# Mutating an antibody Fv against KmtR

The target is KmtR, a helix-turn-helix transcriptional regulator. The site spans helices, short strands and connecting loops, and mixes hydrophobic side chains with serines and many charged residues.

Target sequence: MYARDNESGANPVQEQPTGEQVETAVAAFRLLSDGTRLRLMWLLSSAEYDVGSLAESLQVARPSVSQHLAKLRYAGLVRTRRDGRRVLYRARDSHVRSLIKEALFHADHEISGQPRHD

Starting Fv: VH: QVQLQQSGPRLVRPSQTLSLTCAISGDELNKDGSQSSWIRQSPSRGLEWLGRTWFFDEWVNDYAVSVKSRITVNPDTSRNQFTLQLNSVTPEDTALYYCARARPISSKGAGYTFEYWGQGTLVTVSS VL: QSALTQPASVSGSPGQSITISCTGTSSDVGLFTILNWYQQHPDKAPKVLLYEARKRPSGVSSRFSGSKSGNTASLTISGLQAEDQADYHCSSYRVTGETVFGGGTKLTVL

A model of the two together, with the target as the first chain:
């Protein structure tokens, strides 16, 4: 939050996220609210995969996986590189990886009933 | 040809820090997509993955929950090696320690698997 | 608490087929989408045998095959040979991204 930037004569208040930060985060969460896209992000957080390997792993038609990946790429959640004739996908960066892993760690903790997980 | 050579002490006292080094030849530590892990093996627990480091635009570490509070895996690109540091060891940390590297999926590869392993270091934790 | 359960031992005679199972819980490894098998001879590091449940790397005999149904993966070795006597480990990921191994299965060739 930029509220402290222009407050003449006032003590700074504790910083809050900006509206732009909130809107960007909300957009990412909306894309991740789809089960197939969440599973894709989980796979892509741990390794690089081409479309065929992702489709096979999730048992989802290749065109559907491609469409999901396009949405994720446009939103900046995944990135690509070429490996010969293949395009390999992976999670965009370490922050995206951490988001996915912490969400699934929390879900695993809730399902197992074992809060000893750190 | 890729080789992993391990070094470090074979005997560590309880409460001390276990430190091991894995030197890589025939490949680069920071090769895109490659992951460098420490895995230990004991009769009672079998193979146990401890943690990894890998380059993903920046160095990223992942650690097993069971050791997360005590472990650090550090890359050293200048020496082309990576290290394990496990703090506050107990006799239950006695094991055969391996370093291993996983390769990304490729047309030539075995998928994303631990293709290269060090020779193993038997570490005993005892007073 | 093991994330992947394997039988402690299996045995077979030369020429037979044997199967080694690897079973996970849905909460720990519920996305069994990436499962690997490793073979380990005595005093040696593990060697990758299968990846993505059933894919063979170059150089691995077609006698080794894999399958997966629900939360159970299976490694089948057909035409059992003396050299197949080894430990076999399955490996996957927890939903948290941790790599996990099964407890290992000792195969004895009679």
């Amino acid at each position: 939050m930029y509220a402290r930037d222009n407050e003449s004569g006032a003590n700074p208040v504790q910083e809050q996220p900006t509206g732009e930060q909130v809107e960007t985060a909300v957009a990412a969460f909306r894309l991740l609210s789809d089960g197939t896209r969440l599973r894709l992000m989980w796979l892509l957080s741990s390794a690089e995969y081409d479309v065929g390997s992702l489709a096979e792993s999730l048992q989802v038609a290749r065109p559907s996986v491609s469409q999901h990946l396009a949405k994720l790429r446009y939103a900046g959640l995944v990135r690509t590189r070429r490996d010969g004739r293949r395009v390999l996908y992976r999670a965009r960066d370490s922050h995206v990886r951490s988001l996915i892993k912490e969400a699934l760690f929390h879900a695993d903790h809730e399902i197992s009933g074992q809060p000893r997980h750190d | 040809q890729v080789q992993l050579q391990q070094s470090g002490p074979r005997l560590v006292r309880p409460s001390q820090t276990l430190s091991l080094t894995c030197a890589i030849s025939g490949d680069e530590l920071n090769k895109d997509g490659s992951q460098s892990s420490w895995i230990r093996q004991s009769p009672s627990r079998g193979l146990e993955w401890l943690g990894r480091t890998w380059f993903f635009d920046e160095w990223v570490n992942d650690y097993a929950v069971s050791v997360k509070s005590r472990i650090t895996v550090n890359p050293d690109t200048s020496r082309n090696q990576f290290t394990l540091q496990l703090n506050s060891v107990t006799p239950e940390d006695t094991a055969l320690y391996y370093c291993a590297r996983a390769r990304p999926i490729s047309s030539k590869g075995a998928g994303y698997t631990f293709e290269y392993w060090g020779q193993g270091t038997l570490v005993t934790v005892s007073s | 608490q093991s994330a992947l359960t394997q039988p402690a031992s299996v045995s077979g005679s030369p020429g037979q087929s044997i199967t080694i199972s690897c079973t996970g819980t849905s909460s720990d490894v519920g996305l069994f989408t990436i499962l690997n098998w490793y073979q380990q001879h005595p005093d040696k590091a593990p060697k990758v045998l299968l990846y993505e449940a059933r894919k063979r790397p170059s150089g691995v005999s077609s006698r080794f095959s894999g399958s997966k149904s629900g939360n159970t993966a299976s490694l089948t070795i057909s035409g059992l040979q003396a050299e197949d006597q080894a430990d076999y480990h399955c490996s996957s990921y927890r939903v948290t991204g941790e790599t996990v191994f099964g407890g290992g299965t000792k195969l004895t060739v009679l």

All structures and binding outcomes here are computed, and none has been checked by experiment. Numbering is sequential along each chain and follows no antibody scheme. Binder residues carry VH or VL, and unprefixed residues belong to the target. Each mutant is compared with the parent, the best design up to that point.

## VL L31W

How does VL L31W stack up against the parent on predicted binding?

Result: Roughly level. VL L31 only grazes R39, and tryptophan finds no lasting contact, so the extra bulk seems to go unused. The parent stays.

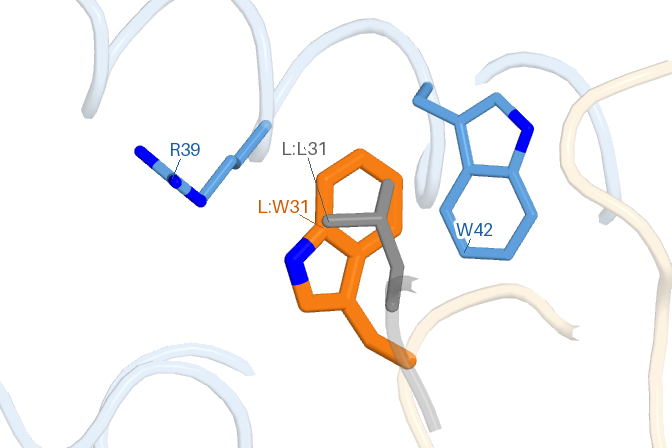
VL L31W near R39 and W42, with the old side chain gray, the new one orange and target residues blue. These views use one predicted model apiece and draw its polar contacts as dashes; the text counts only contacts that most of the models share.

## VL T33E/V95Y

Is VL T33E/V95Y likely to make the binder stickier?

Result: No, it is predicted to be less sticky, and is dropped. In the parent, VL T33 rests on S57, while VL V95 packs against L104 and D108 and hydrogen-bonds through its backbone to W42. The mutant cannot be placed reliably, so its contacts offer no explanation.

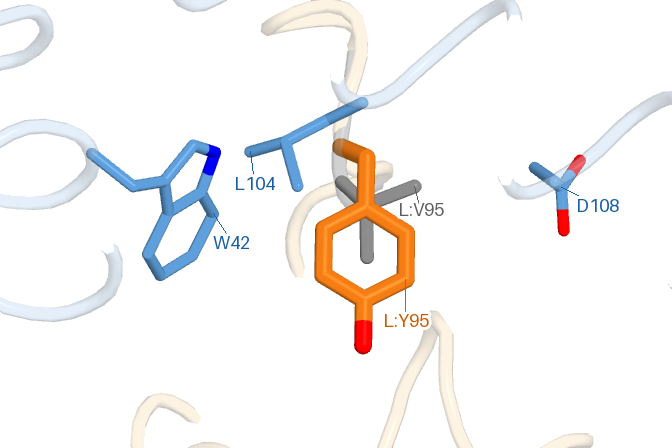
VL V95Y with W42, L104 and D108.

## VH F56Q/VL V95L

What does VH F56Q/VL V95L do to binding?

Result: It weakens predicted binding, so the parent stays. VH F56 lies along R90 through D93, and VL V95 against L104 and D108. Polar glutamine or longer leucine might disturb that packing, but the mutant's pose is too uncertain to tell.

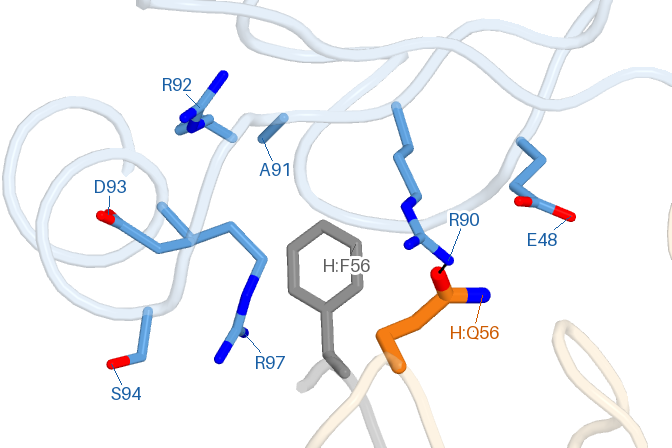
VH F56Q with E48, R90 through S94, and R97.

## VH W54R/VL I34L

How does VH W54R/VL I34L look for binding?

Result: Unremarkable, with predicted binding about unchanged. VH W54 packs against R97, whereas arginine merely brushes S45 and S46. Leucine at VL 34 keeps L43 and trades Y49 for W42. R97 switches its salt bridge from VH D62 to VH D57 and gains a bond to the VH F56 backbone, so gains may offset losses. Neither mutation is kept.

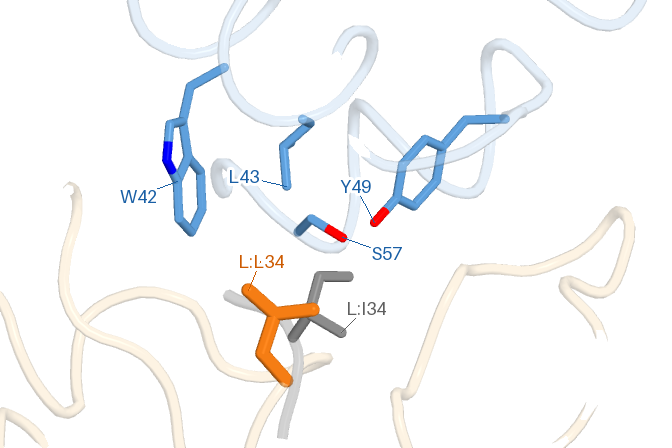
VL I34L with W42, L43, Y49 and S57.

## VH G33K/VL T96S

Which word fits the predicted binding of VH G33K/VL T96S: stronger or weaker?

Result: Weaker. VH G33 sits just within reach of E48, and VL T96 leans on F105. Lysine adds bulk and charge while serine removes a methyl group, but no dependable pose shows the consequences. The parent stays.

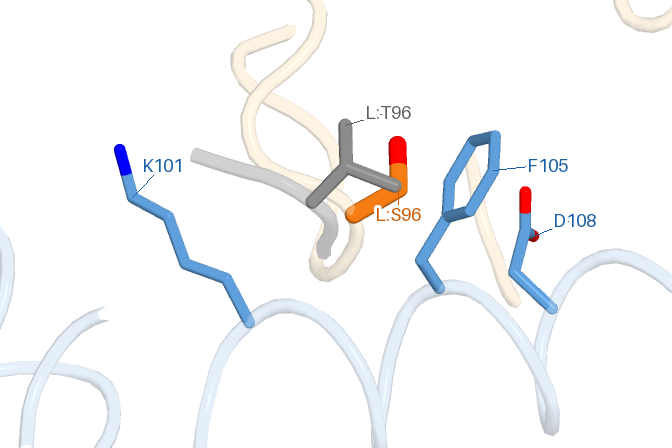
VL T96S with K101, F105 and D108.

## VH F56L/VL G97F

Where does VH F56L/VL G97F stand against the parent?

Result: Far ahead in predicted binding, and it becomes the parent. VL G97 hardly reaches the target, whereas phenylalanine packs against W42, S45, S46, R97 and K101, plausibly filling vacant space between helices. Leucine at VH 56 keeps R90 and D93 and exchanges A91 and R92 for S94 and R97. Next door, VH D57 swaps its R79 salt bridge for hydrogen bonds to S94. Either mutation, or both, could supply the gain.

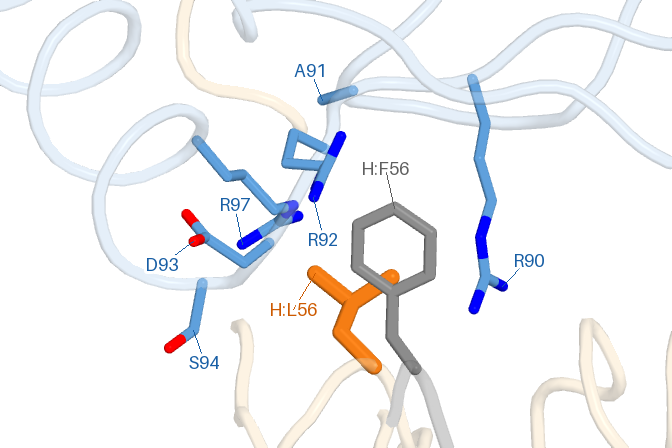
VH F56L with R90 through S94 and R97.

## VL I34W/R54Y

Should VL I34W/R54Y make the binder stickier?

Result: No, it is expected to be less sticky, and is discarded. Tryptophan extends the contacts of VL 34 from W42 to L43, S46 and Y49 as well, but VL Y93 loses its packing on W42. Tyrosine at VL 54 reduces a salt bridge with E56 to a hydrogen bond. Crowding or the lost charge may outweigh the added contacts.

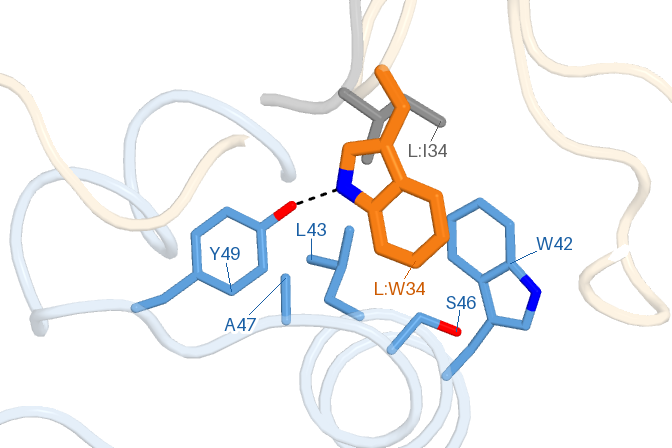
VL I34W with W42, L43, S46 and Y49.

## VH E58D/V60W

What effect does VH E58D/V60W have on binding?

Result: It greatly weakens modelled binding, and the parent stays. VH E58 touches and hydrogen-bonds to S94, while the shorter aspartate holds nothing steadily. Tryptophan at VH 60 packs on S94, which valine only skimmed. The pose shifts and VH L56 loses D93 and R97, suggesting that the pair unsettles CDR-H2.

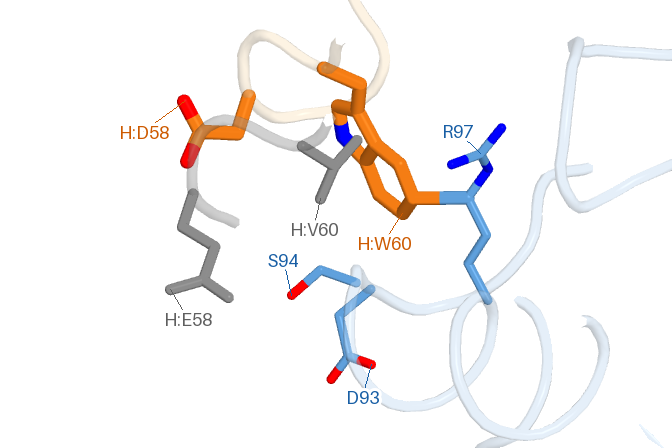
VH E58D/V60W with D93, S94 and R97.

## VH W54Q/I105V

What is the outlook for VH W54Q/I105V?

Result: Poor; predicted binding deteriorates. VH W54 covers S45, S46 and R97, whereas glutamine engages only S46, albeit with hydrogen bonds. Valine at VH 105 loses isoleucine's packing on Y49 and L88, and the binder shifts. New polar bonds apparently fail to repay the lost packing, and the pair is dropped.

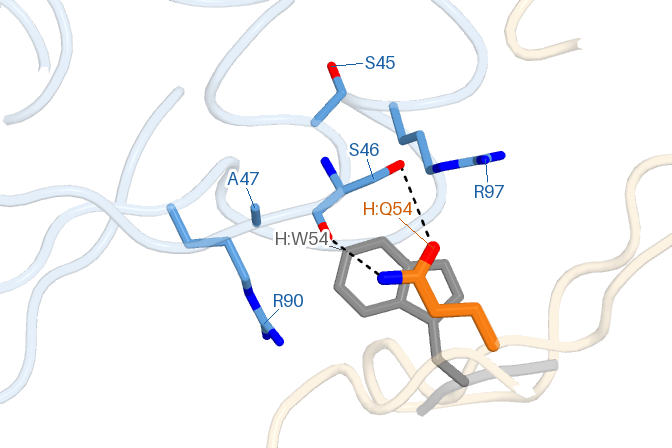
VH W54Q with S45, S46, A47, R90 and R97.

## VH Y112H

Is predicted binding stronger or weaker with VH Y112H?

Result: Stronger, and the mutation is carried forward. Tyrosine rests on A47. Histidine keeps that contact and also packs against and hydrogen-bonds to S46, so a smaller polar ring seems to suit this spot. Elsewhere, VH V60 replaces VH W54 against R97.

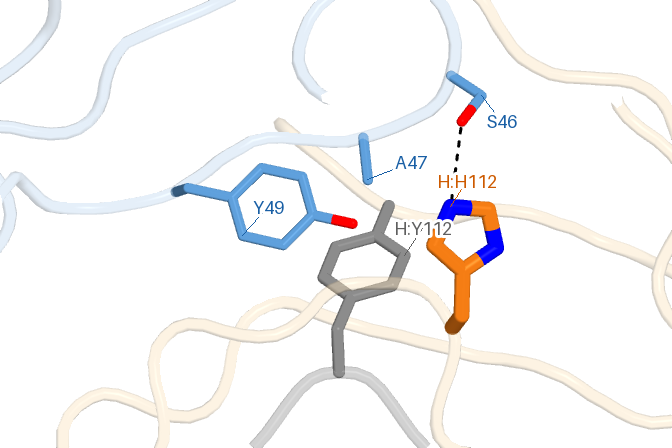
VH Y112H with S46, A47 and Y49, the old binder laid onto the new pose.

## VH G111H/VL Y93D

How does VH G111H/VL Y93D compare with the parent?

Result: Far behind in predicted binding, so neither mutation is kept. Histidine at VH 111 reaches Y49, where glycine only grazed A47. VL Y93, however, packs on W42, L43 and S46 and hydrogen-bonds to S46 and the W42 backbone, and aspartate retains only the W42 packing. Losing the tyrosine is the likelier cause, though it is not tested alone.

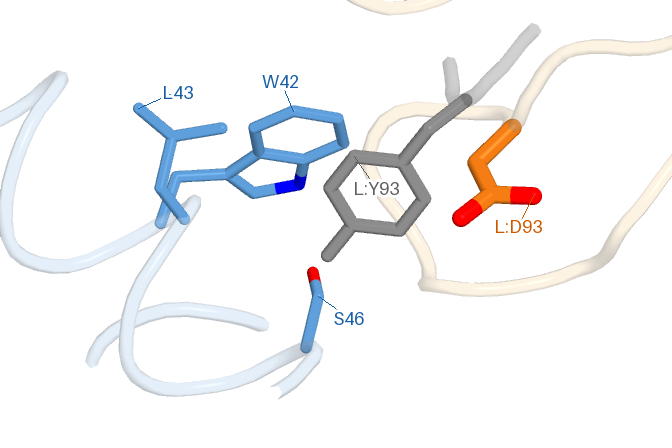
VL Y93D with W42, L43 and S46.

## VL T96G

Is VL T96G likely to tighten the binder's hold?

Result: No, the predicted hold loosens, and the parent stays. Threonine packs against F105 and D108, while glycine makes only glancing contact with K101 and F105. Threonine's branched side chain probably supplies useful packing, consistent with the earlier pair containing VL T96S.

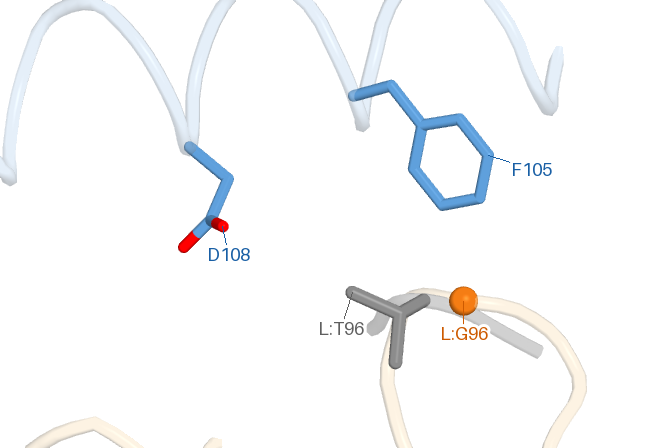
VL T96G with F105 and D108.

## VH G33K

What does VH G33K do on its own?

Result: It sharply weakens predicted binding and is rejected. Glycine lightly touches E48, R81 and R90. Lysine puts a positive charge near R90, and neighbouring VH D32 loses its packing and backbone hydrogen bond with R81. Repulsion and crowding are plausible causes, and may also have hurt VH G33K/VL T96S.

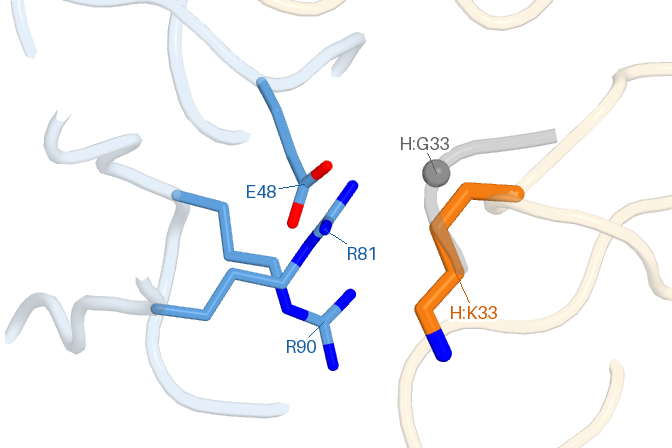
VH G33K with E48, R81 and R90.

## VH L56R

How does VH L56R look for binding?

Result: Very poor; computed binding falls steeply. Leucine packs on R90, D93 and R97, and its backbone bonds to R79. Arginine gains a bond to the L44 backbone but keeps only R90 of those partners, bringing like charges together. Nonpolar packing seems preferred here, as the pair containing VH F56Q also suggests. Leucine stays.

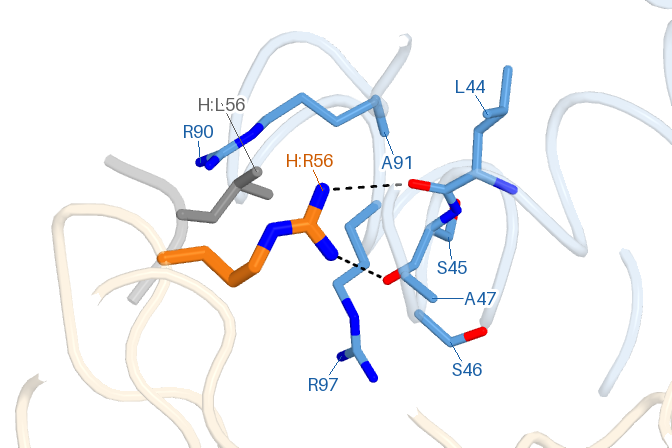
VH L56R with L44, R90, A91 and R97.

## VL I34Y/F97L

Stronger or weaker: which describes predicted binding for VL I34Y/F97L?

Result: Much weaker, and the parent stays. VL I34 packs on W42 and L43, while tyrosine only brushes Y49. Leucine at VL 97 keeps W42 and K101 and adds S46, but gives up S45 and R97. VH H112 also loses its packing on S46 and A47. This patch appears to loosen, with each mutation's share unresolved.

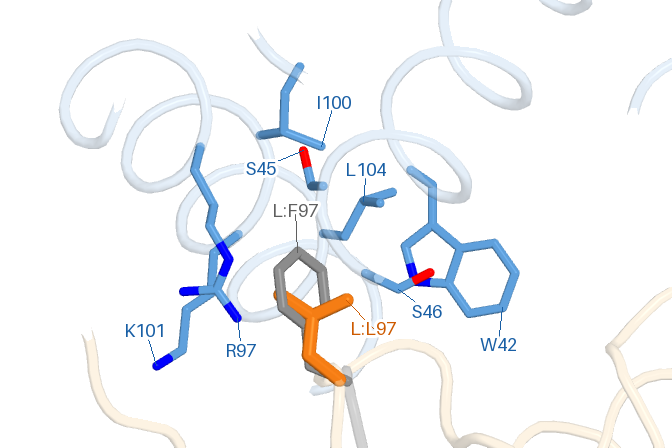
VL F97L with W42, S45, S46, R97 and K101.

## VH E58M/S106D

How does VH E58M/S106D stack up against the parent?

Result: Roughly level in predicted binding, and it is not kept. Methionine loses the hydrogen bond to S94 but still packs there, so reach may matter more than charge at VH 58. VH S106 only skims D83 and R86, so probably little is lost when aspartate makes no stable contact.

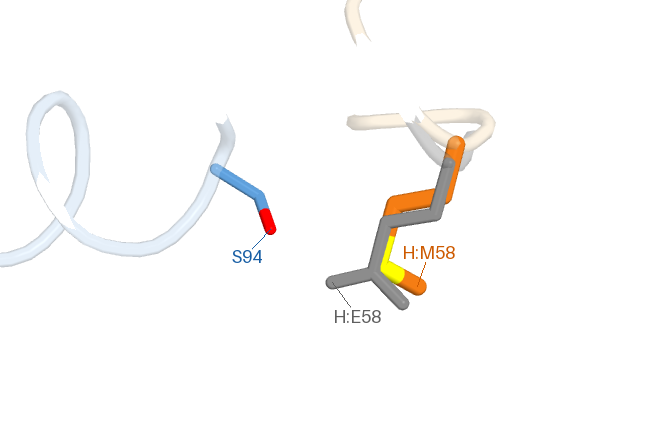
VH E58M with S94.

## VH G111P/VL R94Y

Is VH G111P/VL R94Y likely to make the binder stickier?

Result: Yes, it is predicted to be stickier, and both mutations are kept. Proline turns a faint touch on A47 into packing on A47 and Y49, and may stiffen CDR-H3. Tyrosine at VL 94 preserves the backbone bond to W42 and adds a hydrogen bond to D108. The two contributions cannot be separated.

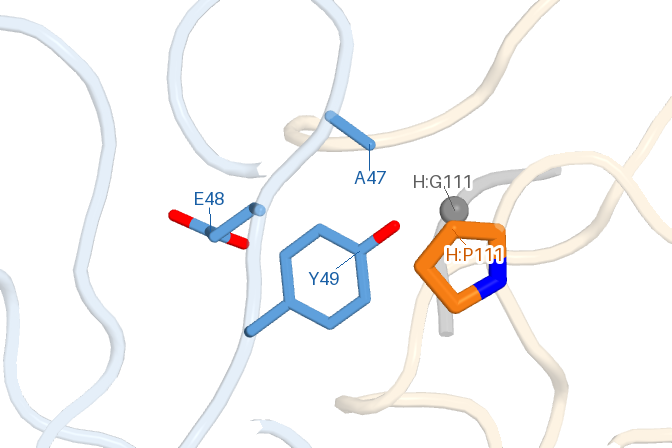
VH G111P with A47, E48 and Y49.

## The final design

The best design carries VH F56L/G111P/Y112H and VL R94Y/G97F, and ranks far above the start in predicted binding.

Final Fv: VH: QVQLQQSGPRLVRPSQTLSLTCAISGDELNKDGSQSSWIRQSPSRGLEWLGRTWFLDEWVNDYAVSVKSRITVNPDTSRNQFTLQLNSVTPEDTALYYCARARPISSKGAPHTFEYWGQGTLVTVSS VL: QSALTQPASVSGSPGQSITISCTGTSSDVGLFTILNWYQQHPDKAPKVLLYEARKRPSGVSSRFSGSKSGNTASLTISGLQAEDQADYHCSSYYVTFETVFGGGTKLTVL

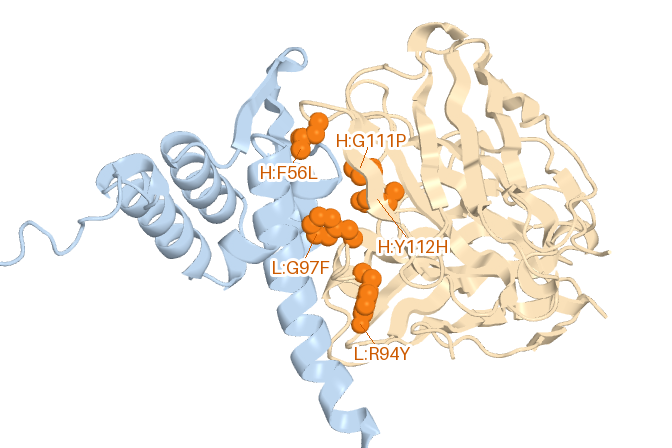
The final complex, with the target pale blue, the binder pale orange and side chains that differ from the start as orange spheres.

## What KmtR wants from a binder

On the helical face around W42, the predictions favor aromatic rings at VL 93 and VL 97, a medium aliphatic residue at VL 34, and VL V95 and VL T96 against L104, F105 and D108. Around S46, A47 and Y49 they favor compact rings: histidine at VH 112, and proline at VH 111 when paired with VL Y94.

Near the target's arginines, they favor nonpolar leucine at VH 56 and glycine at VH 33, with a side chain at VH 58 long enough to reach S94. Salt bridges join VH D32 to R81 and R90, VH D62 to R97 and K101, and VL R54 and VL K55 to E56, though none is tested alone.

The predictions argue against positive charge beside R90, against trimming side chains that already pack well, such as VL T96, and, less certainly, against large aromatics at VL 34 or VH 60.